The target is a DUF2845 domain-containing protein from Xanthomonadales.

Target sequence: MKAVWLLAGLLSCLDATAQSARFGSRMISIGDDADRVRDVAGSPEKTEAIDPDNPALSVWTYRRKGRVIDLWIAGGKVVRVDDRKAEASDS

Starting nanobody, numbered sequentially along the chain: QLQLVESGGGLVQAGGSMRLSCAASGSSSFYVAGWHRQAPGKQRELVAAILFGTLYYDDSVKGRFTISRDNTKNTVYLQMNSLKVEDTAVYYCARRRKTPVGLEPYWGQGTQVTVSS

The two are predicted to dock like this:
């Protein structure tokens, strides 16, 4: 995890951070518009506001067979992709 | 005990500058760090945030305020330049941690910033 998005956190390797996540034959990448995310991946299973005073900052969670994908949304764009293997408590 | 402590507030003349600091006790991974403010009689509003490598600013402070962090000190800063009387408020730092059950918020106790004309 040593790309440009590591401006503030070089030690954040505990999460399954990626540049993109696959949704079927299509992909969602850092920088994609939130509208494109809904077109490609559909409605998220969970939406959490990062800031309760500003819902434009949120995390969209998608559960796919054996995977959990978190898309972090700021200013209408994907700013982080976490793609990890689902744990037993996730299924 | 995880705590956020703001410092750096006080009285400043309009047009002046001030830097706020928000230190977190303990070792922690925070995905979001931000500054909010609440002026007398108004609702609390988000001023600036760092979300990984992405910076967010409220339109009223763009070009005047800069949010930054120093991971070696576990500290987030808000540099406020060209201050206006309307910037007078209590400023709160906030951080968010992702847990298996959701985002867990942490708030500081607030620091007063007063801008005199």
């Amino acid at each position: 995890m040593k790309a440009v998005w590591l401006l503030a956190g070089l030690l954040s390797c505990l999460d399954a951070t990626a540049q993109s996540a696959r949704f079927g034959s299509r992909m969602i990448s850092i920088g994609d518009d939130a509208d494109r995310v809904r077109d490609v991946a559909g409605s998220p299973e969970k939406t959490e506001a990062i800031d309760p005073d500003n819902p434009a900052l949120s995390v969209w969670t998608y559960r796919r067979k054996g995977r959990v994908i978190d898309l972090w949304i700021a200013g209408g764009k994907v700013v982080r992709v976490d793609d990890r293997k689902a744990e037993a408590s996730d299924s | 005990q995880l705590q956020l402590v703001e410092s750096g507030g006080g009285l400043v003349q309009a047009g002046g500058s001030m830097r706020l600091s928000c230190a977190a006790s303990g070792s922690s991974s925070f995905y979001v760090a931000g500054w909010h403010r609440q002026a007398p009689g108004k609702q609390r509003e988000l001023v600036a945030a760092i979300l990984f490598g992405t910076l967010y600013y409220d339109d009223s402070v763009k070009g005047r305020f800069t949010i930054s962090r120093d991971n070696t000190k576990n500290t987030v800063y808000l540099q406020m330049n060209s201050l206006k009387v309307e910037d007078t408020a209590v400023y709160y730092c906030a951080r968010r941690r992702k847990t298996p059950v959701g985002l867990e918020p942490y708030w500081g106790q607030g620091t007063q910033v007063t801008v005199s004309s």

All structures and effects on binding described here are computational predictions, and none comes from a laboratory measurement.

The first mutant has glutamate in place of Leu51 in the binder's CDR2 and methionine in place of Gly102 in CDR3. Its reference, the starting design, has no reliably placed complex, so the old contacts are unknown. The mutant ranks lower. Its own placement is also uncertain, and neither mutation can be singled out.

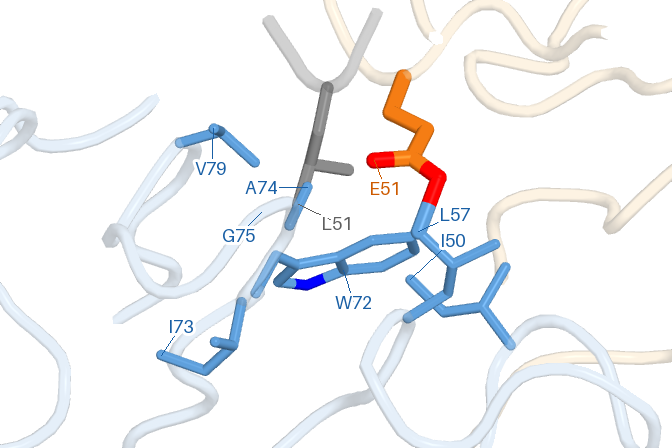
Glutamate in place of binder Leu51, with the old side chain gray, the new one orange, and target residues including Ile50, Trp72 and Val79 blue. In every panel, a dashed line is a polar contact in that particular model; the text counts only contacts that most of the models share.

Histidine in place of Leu103 puts a polar ring into the binder's CDR3. Predicted binding is weaker. No dependable contacts explain this, though the position may prefer a hydrophobic side chain.

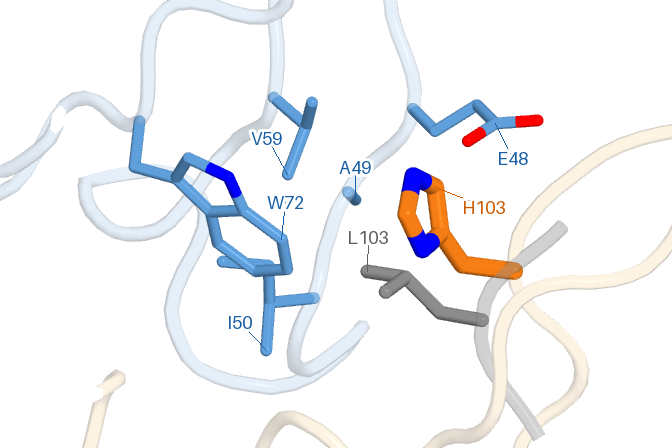
Histidine in place of binder Leu103, with target Glu48, Ile50, Val59 and Trp72.

Two CDR2 mutations come together next, tyrosine in place of Leu51 and serine in place of Tyr56. The predicted effect is negative. One site gains an aromatic ring and the other loses one, but their contributions cannot be separated.

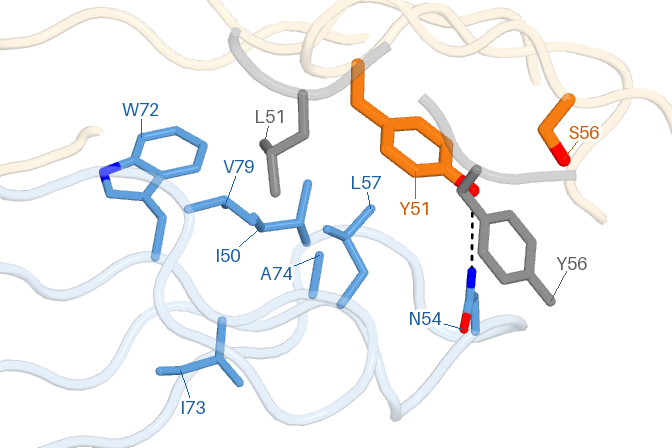
Tyrosine in place of binder Leu51 and serine in place of Tyr56, with target Asn54, Leu57, Trp72 and Val79.

Leucine in place of Phe52 keeps this CDR2 position hydrophobic while removing its ring. The mutation is predicted to diminish binding. The complex remains poorly defined, but hydrophobicity alone seems insufficient here.

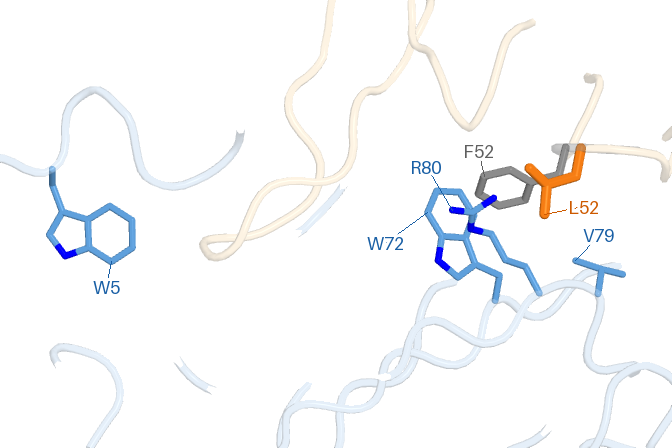
Leucine in place of binder Phe52, with target Trp72, Val79 and Arg80.

Threonine in place of Leu103 gives CDR3 a shorter side chain bearing a hydroxyl. This mutant ranks lower. There is no trustworthy structure to consult, yet histidine and threonine together suggest that polarity is unwelcome at this site.

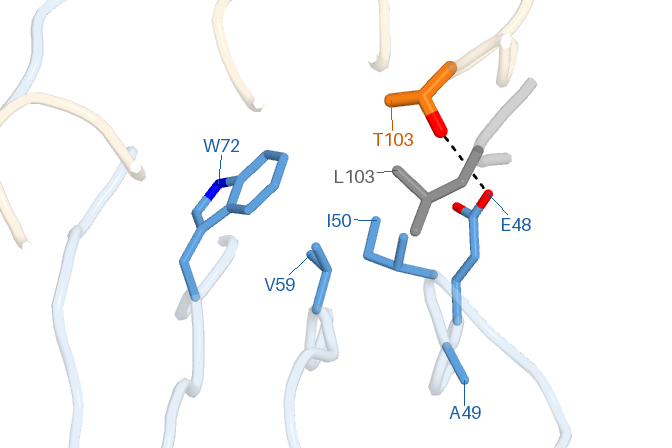
Threonine in place of binder Leu103, with target Glu48, Ile50 and Val59.

Another mutant pairs arginine in place of Tyr31, in CDR1, with methionine in place of Phe52. Predicted binding is weaker. Both mutations trade a ring for a flexible chain, and with the binder's position unresolved, either could be responsible.

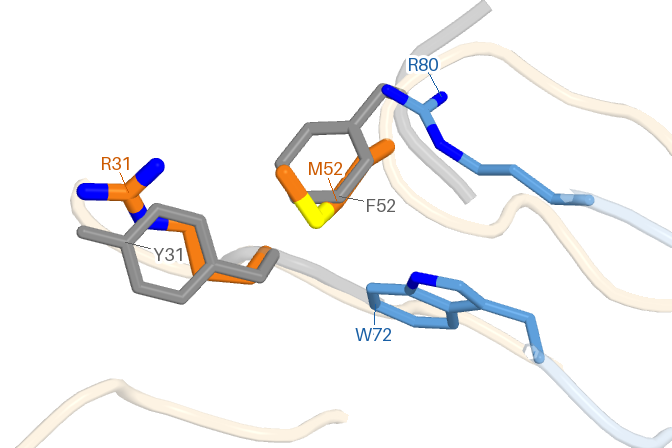
Arginine in place of binder Tyr31 and methionine in place of Phe52, with target Trp72 and Arg80 and the old binder laid onto the new pose.

Leucine in place of Phe52 is now combined with tyrosine in place of Leu103. The pair is predicted to destabilize the complex, and again no contacts can be assigned. Since the binder's Leu52 is unfavorable alone, this says little about the tyrosine.

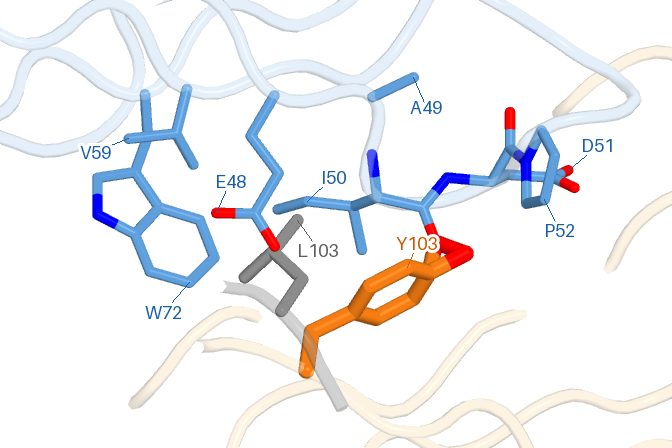
Tyrosine in place of binder Leu103, with target Glu48, Ile50, Val59 and Trp72.

Asparagine in place of Tyr31 exchanges a large CDR1 ring, whose contacts are unknown, for a small amide. The mutation is predicted to boost binding, and this mutant becomes the reference. The binder now adopts a well-defined position, with its Asn31 resting against target Trp72. The smaller side chain may let the loop settle beside that bulky indole.

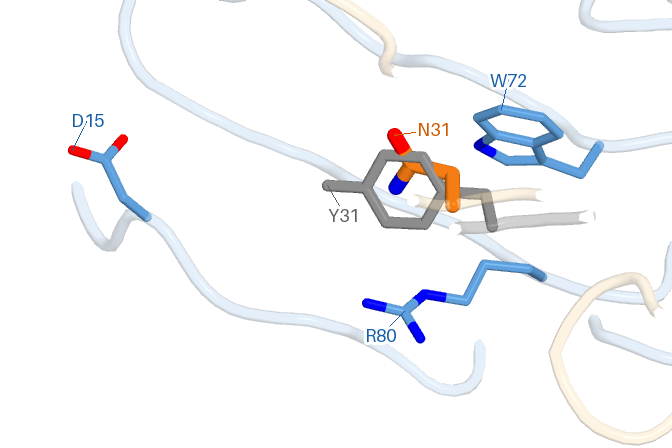
Asparagine in place of binder Tyr31, with target Trp72 and Arg80.

In the new reference, binder Phe52 lies against target Trp72 and Arg80. With lysine in place of Phe52, predicted binding is far weaker. The binder can no longer be placed reliably, probably because lysine removes a flat packing surface and brings a positive charge close to the arginine.

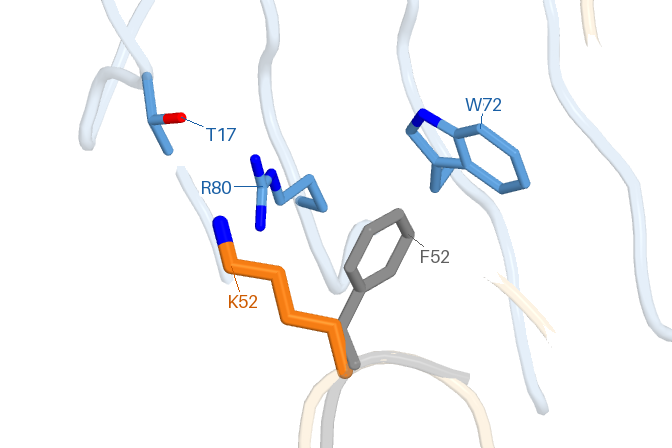
Lysine in place of binder Phe52, laid onto the reference pose, with target Trp72 and Arg80.

The next mutation is proline in place of Leu103, a binder residue that touches target Glu48, Ile50 and Trp72 and hydrogen-bonds to Glu48 through its backbone. The predicted effect is strongly negative, and the complex loses its defined arrangement. Proline lacks an amide hydrogen and restricts the backbone, so it may disrupt the pairing with the target's strand. Leucine's hydrophobic neighbors would also explain the results with histidine and threonine.

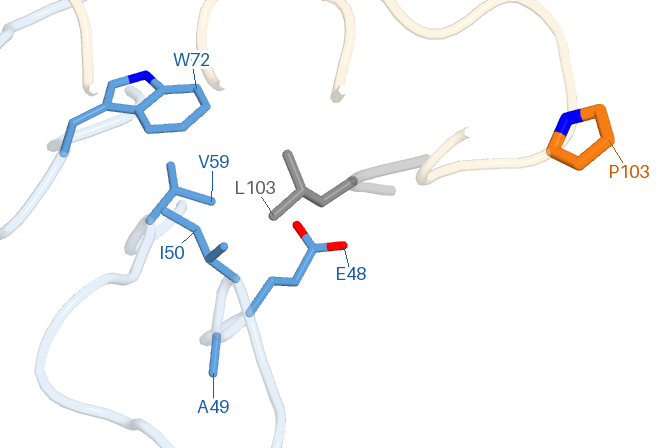
Proline in place of binder Leu103, laid onto the reference pose, with target Glu48, Ile50 and Trp72.

Valine in place of Leu51 shortens a binder side chain that sits among target Ile50, Trp72 and Val79. The mutant ranks lower. Valine keeps Trp72 and Val79 but meets target Leu57 instead of Ile50. Other contacts rearrange, and the losses include binder Tyr56's hydrogen bond to target Asn54 and binder Lys98's salt bridge to target Glu48. Leucine probably fits this hydrophobic patch better, which is consistent with the earlier mutants carrying charged glutamate or bulky tyrosine here.

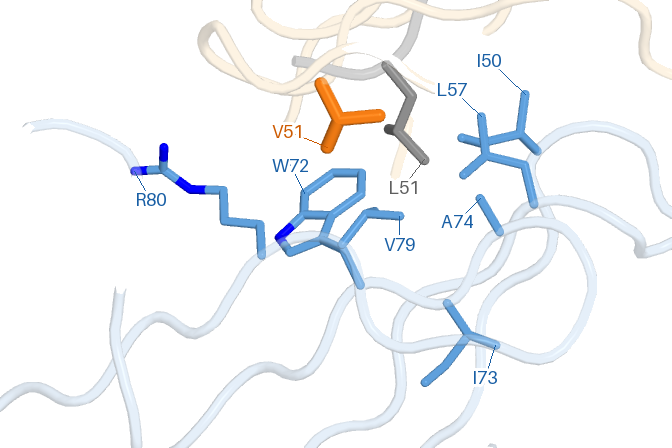
Valine in place of binder Leu51, with target Ile50, Leu57, Trp72 and Val79.

Leucine in place of Phe52 returns, this time in the binder carrying Asn31, where the phenyl ring contacts target Trp72 and Arg80. It is predicted to diminish binding greatly, and no dependable placement remains. As leucine adds no charge, the likely cause is the missing aromatic face, which suits both an indole and a guanidinium group.

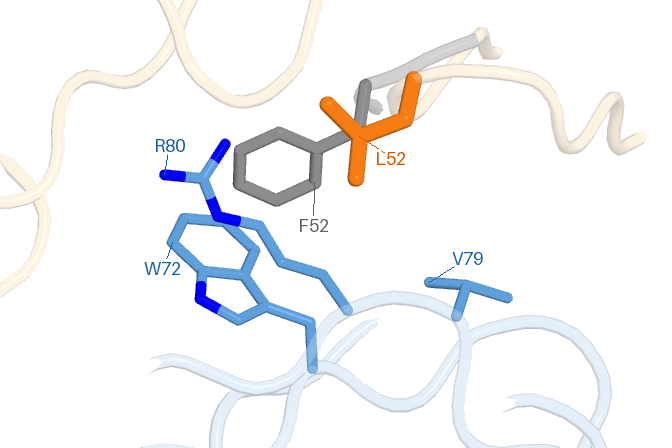
Leucine in place of binder Phe52, with target Trp72, Val79 and Arg80.

A double mutant in CDR3 has valine in place of Arg96 and arginine in place of Gly102. Arg96 leans on target Ile50 and hydrogen-bonds to its backbone, while Gly102 only grazes target Lys46 and Glu48. Predicted binding is stronger, and both mutations pass into the reference.

Val96 still touches target Ile50, without the hydrogen bond, and Arg102 just brushes target Glu48. The binder shifts, so that its framework Arg44 gains a salt bridge to target Asp51 and a backbone hydrogen bond to target Asn54, and its Leu46 meets target Ala56. In exchange, its Tyr56 leaves target Asn54 and Leu57, and its Lys98 loses the bridge to Glu48. Valine may suit the nonpolar isoleucine, and arginine the nearby acid, but neither mutation can take the credit alone.

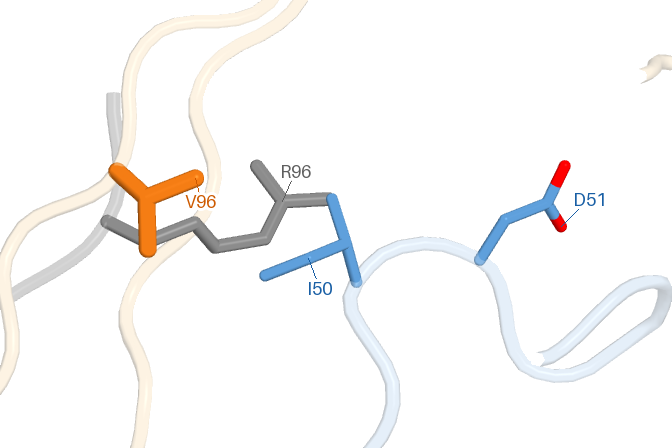
Valine in place of binder Arg96, with target Ile50 and Asp51.

Asparagine in place of Thr54 in CDR2 and tyrosine in place of Pro105 in CDR3 alter residues that scarcely reach target Val79 and Ile50, respectively. The mutant ranks lower. Both new side chains make fuller contact with those partners, and Tyr105 hydrogen-bonds to the Ile50 backbone. Binder Tyr56 regains its earlier contacts, but the links just acquired by binder Arg44 and Leu46 disappear. The local gains may not repay the loss of those framework contacts.

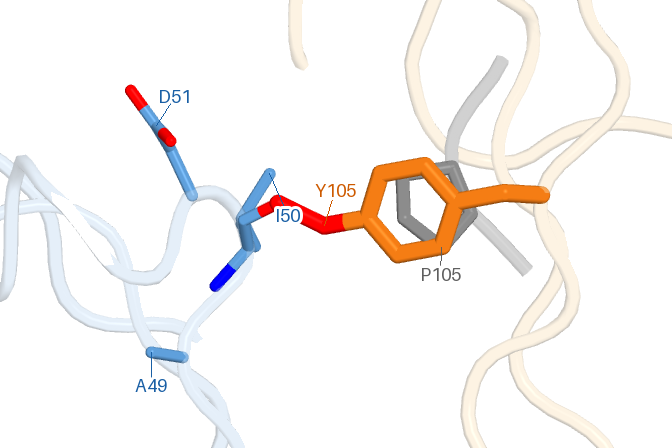
Tyrosine in place of binder Pro105, with target Ala49, Ile50 and Asp51.

Glutamate in place of Arg102 reverses the charge of a binder residue in marginal contact with target Glu48. The mutation is predicted to destabilize the complex. Glutamate makes equally little contact, so packing does not explain the result. Repulsion between the two acids is plausible, since charges interact without touching.

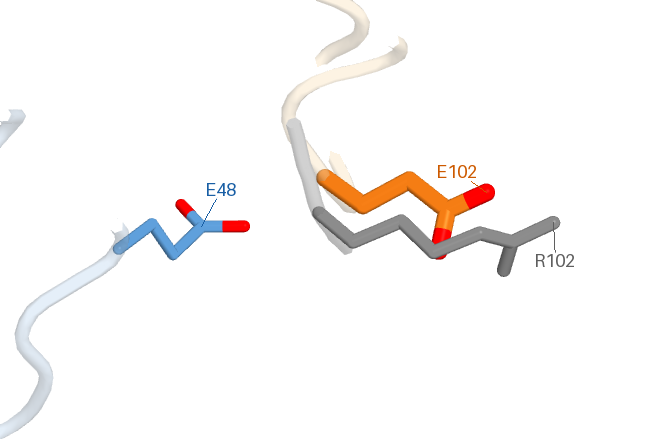
Glutamate in place of binder Arg102, with target Glu48.

Binder Tyr56 rests on target Ala74 and Gly75 in the reference. With isoleucine in place of Tyr56, predicted binding is about the same, and the reference is kept. Isoleucine retains only Ala74, and binder Leu51 loses target Leu57. Meanwhile, binder Gln43 gains a hydrogen bond to the backbone of target Asp53, and binder Leu103 reaches target Ala49. These changes may cancel, and the ring appears dispensable.

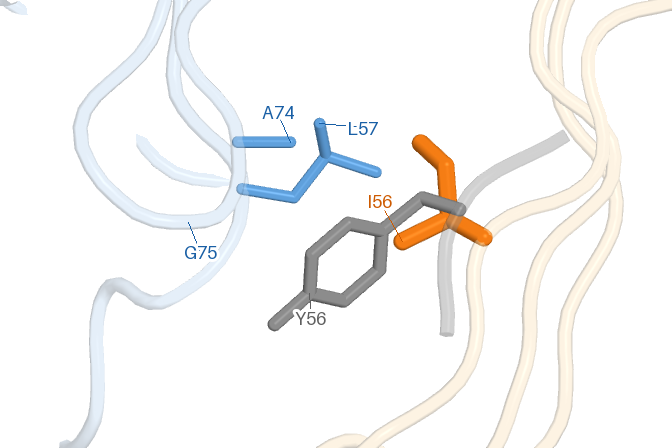
Isoleucine in place of binder Tyr56, with target Leu57, Ala74 and Gly75.

Isoleucine in place of Val32 adds one carbon to a CDR1 side chain that touches target Trp72. The predicted effect is positive, making this mutant the reference. Ile32 stays against the tryptophan, while binder Thr54 now presses on target Arg80 and binder Tyr56 on target Val79. The longer side chain probably fills the space beside the indole better and may help seat CDR2.

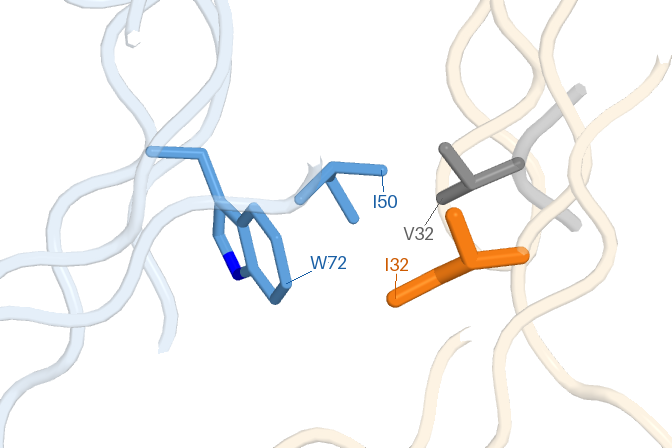
Isoleucine in place of binder Val32, with target Ile50 and Trp72.

Valine in place of Thr54 is then paired with glutamate in place of Arg102. Binder Thr54 both touches and hydrogen-bonds to target Arg80, whereas binder Arg102 skims target Lys46 and Glu48. The mutant ranks far lower. Val54 loses Arg80 and hardly reaches target Val79, and Glu102 stays peripheral. Binder Leu51 also loses its backbone hydrogen bond to Arg80, and binder Tyr56 parts from Val79. Valine resembles threonine in shape but lacks the hydroxyl, which may add to the penalty already seen for Glu102.

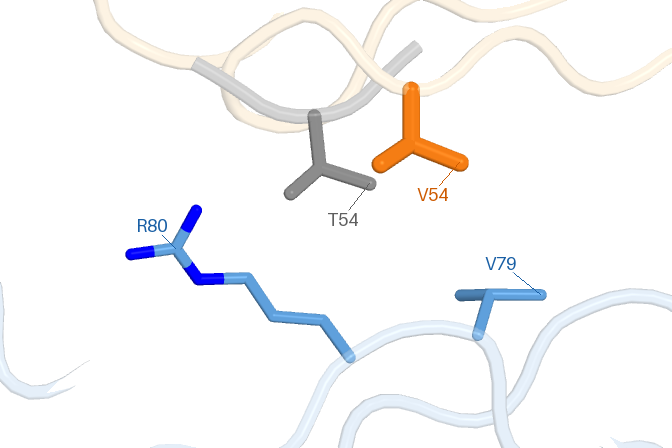
Valine in place of binder Thr54, with target Val79 and Arg80.

Threonine in place of Ile32 sets a smaller, polar binder residue where isoleucine meets target Trp72. Predicted binding is weaker. Threonine still touches the ring and some packing appears elsewhere, but binder Leu51 and Thr54 lose their hydrogen bonds to target Arg80, and binder Leu46 leaves target Leu57. Isoleucine's advantage over both valine and threonine suggests that nonpolar bulk matters here.

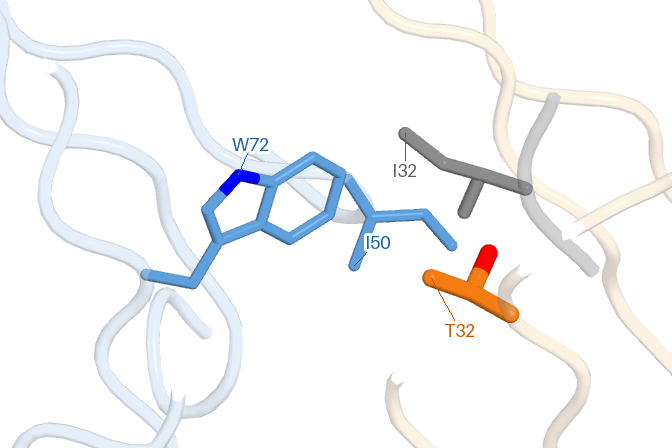
Threonine in place of binder Ile32, with target Ile50 and Trp72.

The best design overall carries asparagine in place of Tyr31, isoleucine in place of Val32, valine in place of Arg96 and arginine in place of Gly102. It ranks far higher than the start and has a confidently predicted interface.

Its sequence: QLQLVESGGGLVQAGGSMRLSCAASGSSSFNIAGWHRQAPGKQRELVAAILFGTLYYDDSVKGRFTISRDNTKNTVYLQMNSLKVEDTAVYYCARVRKTPVRLEPYWGQGTQVTVSS

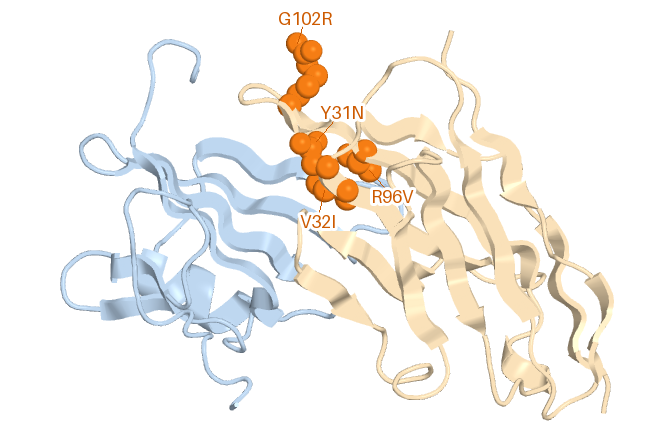
The whole final complex, with the target pale blue, the binder pale orange and the side chains that differ from the start as orange spheres.

The predictions favor a binder that surrounds target Trp72 with well-fitted hydrophobic side chains: isoleucine at 32, leucine at 51 and an aromatic phenylalanine at 52, with asparagine preferred over tyrosine at nearby 31. Target Arg80 is held by the binder's Phe52 ring, Thr54 hydroxyl and Leu51 backbone. In CDR3, Leu103 contacts target Glu48 and Val59, Val96 covers target Ile50, and Lys98 forms a salt bridge with target Asp70, while the backbones of Val101 and Leu103 bond to target Lys46 and Glu48. The framework contributes too, with Arg44 pairing with target Asp51, Leu46 against target Ala56 and Leu57, and Trp107 against target Ile50 and Asp51.

On the binder, the predictions disfavor removing the ring at 52, shortening the side chain at 32 or 51, proline or polar residues at 103, and a negative charge at 102. Replacing Thr54 also looks risky, although that evidence comes only from double mutants. Position 56 is more forgiving and accepts isoleucine about as well as tyrosine.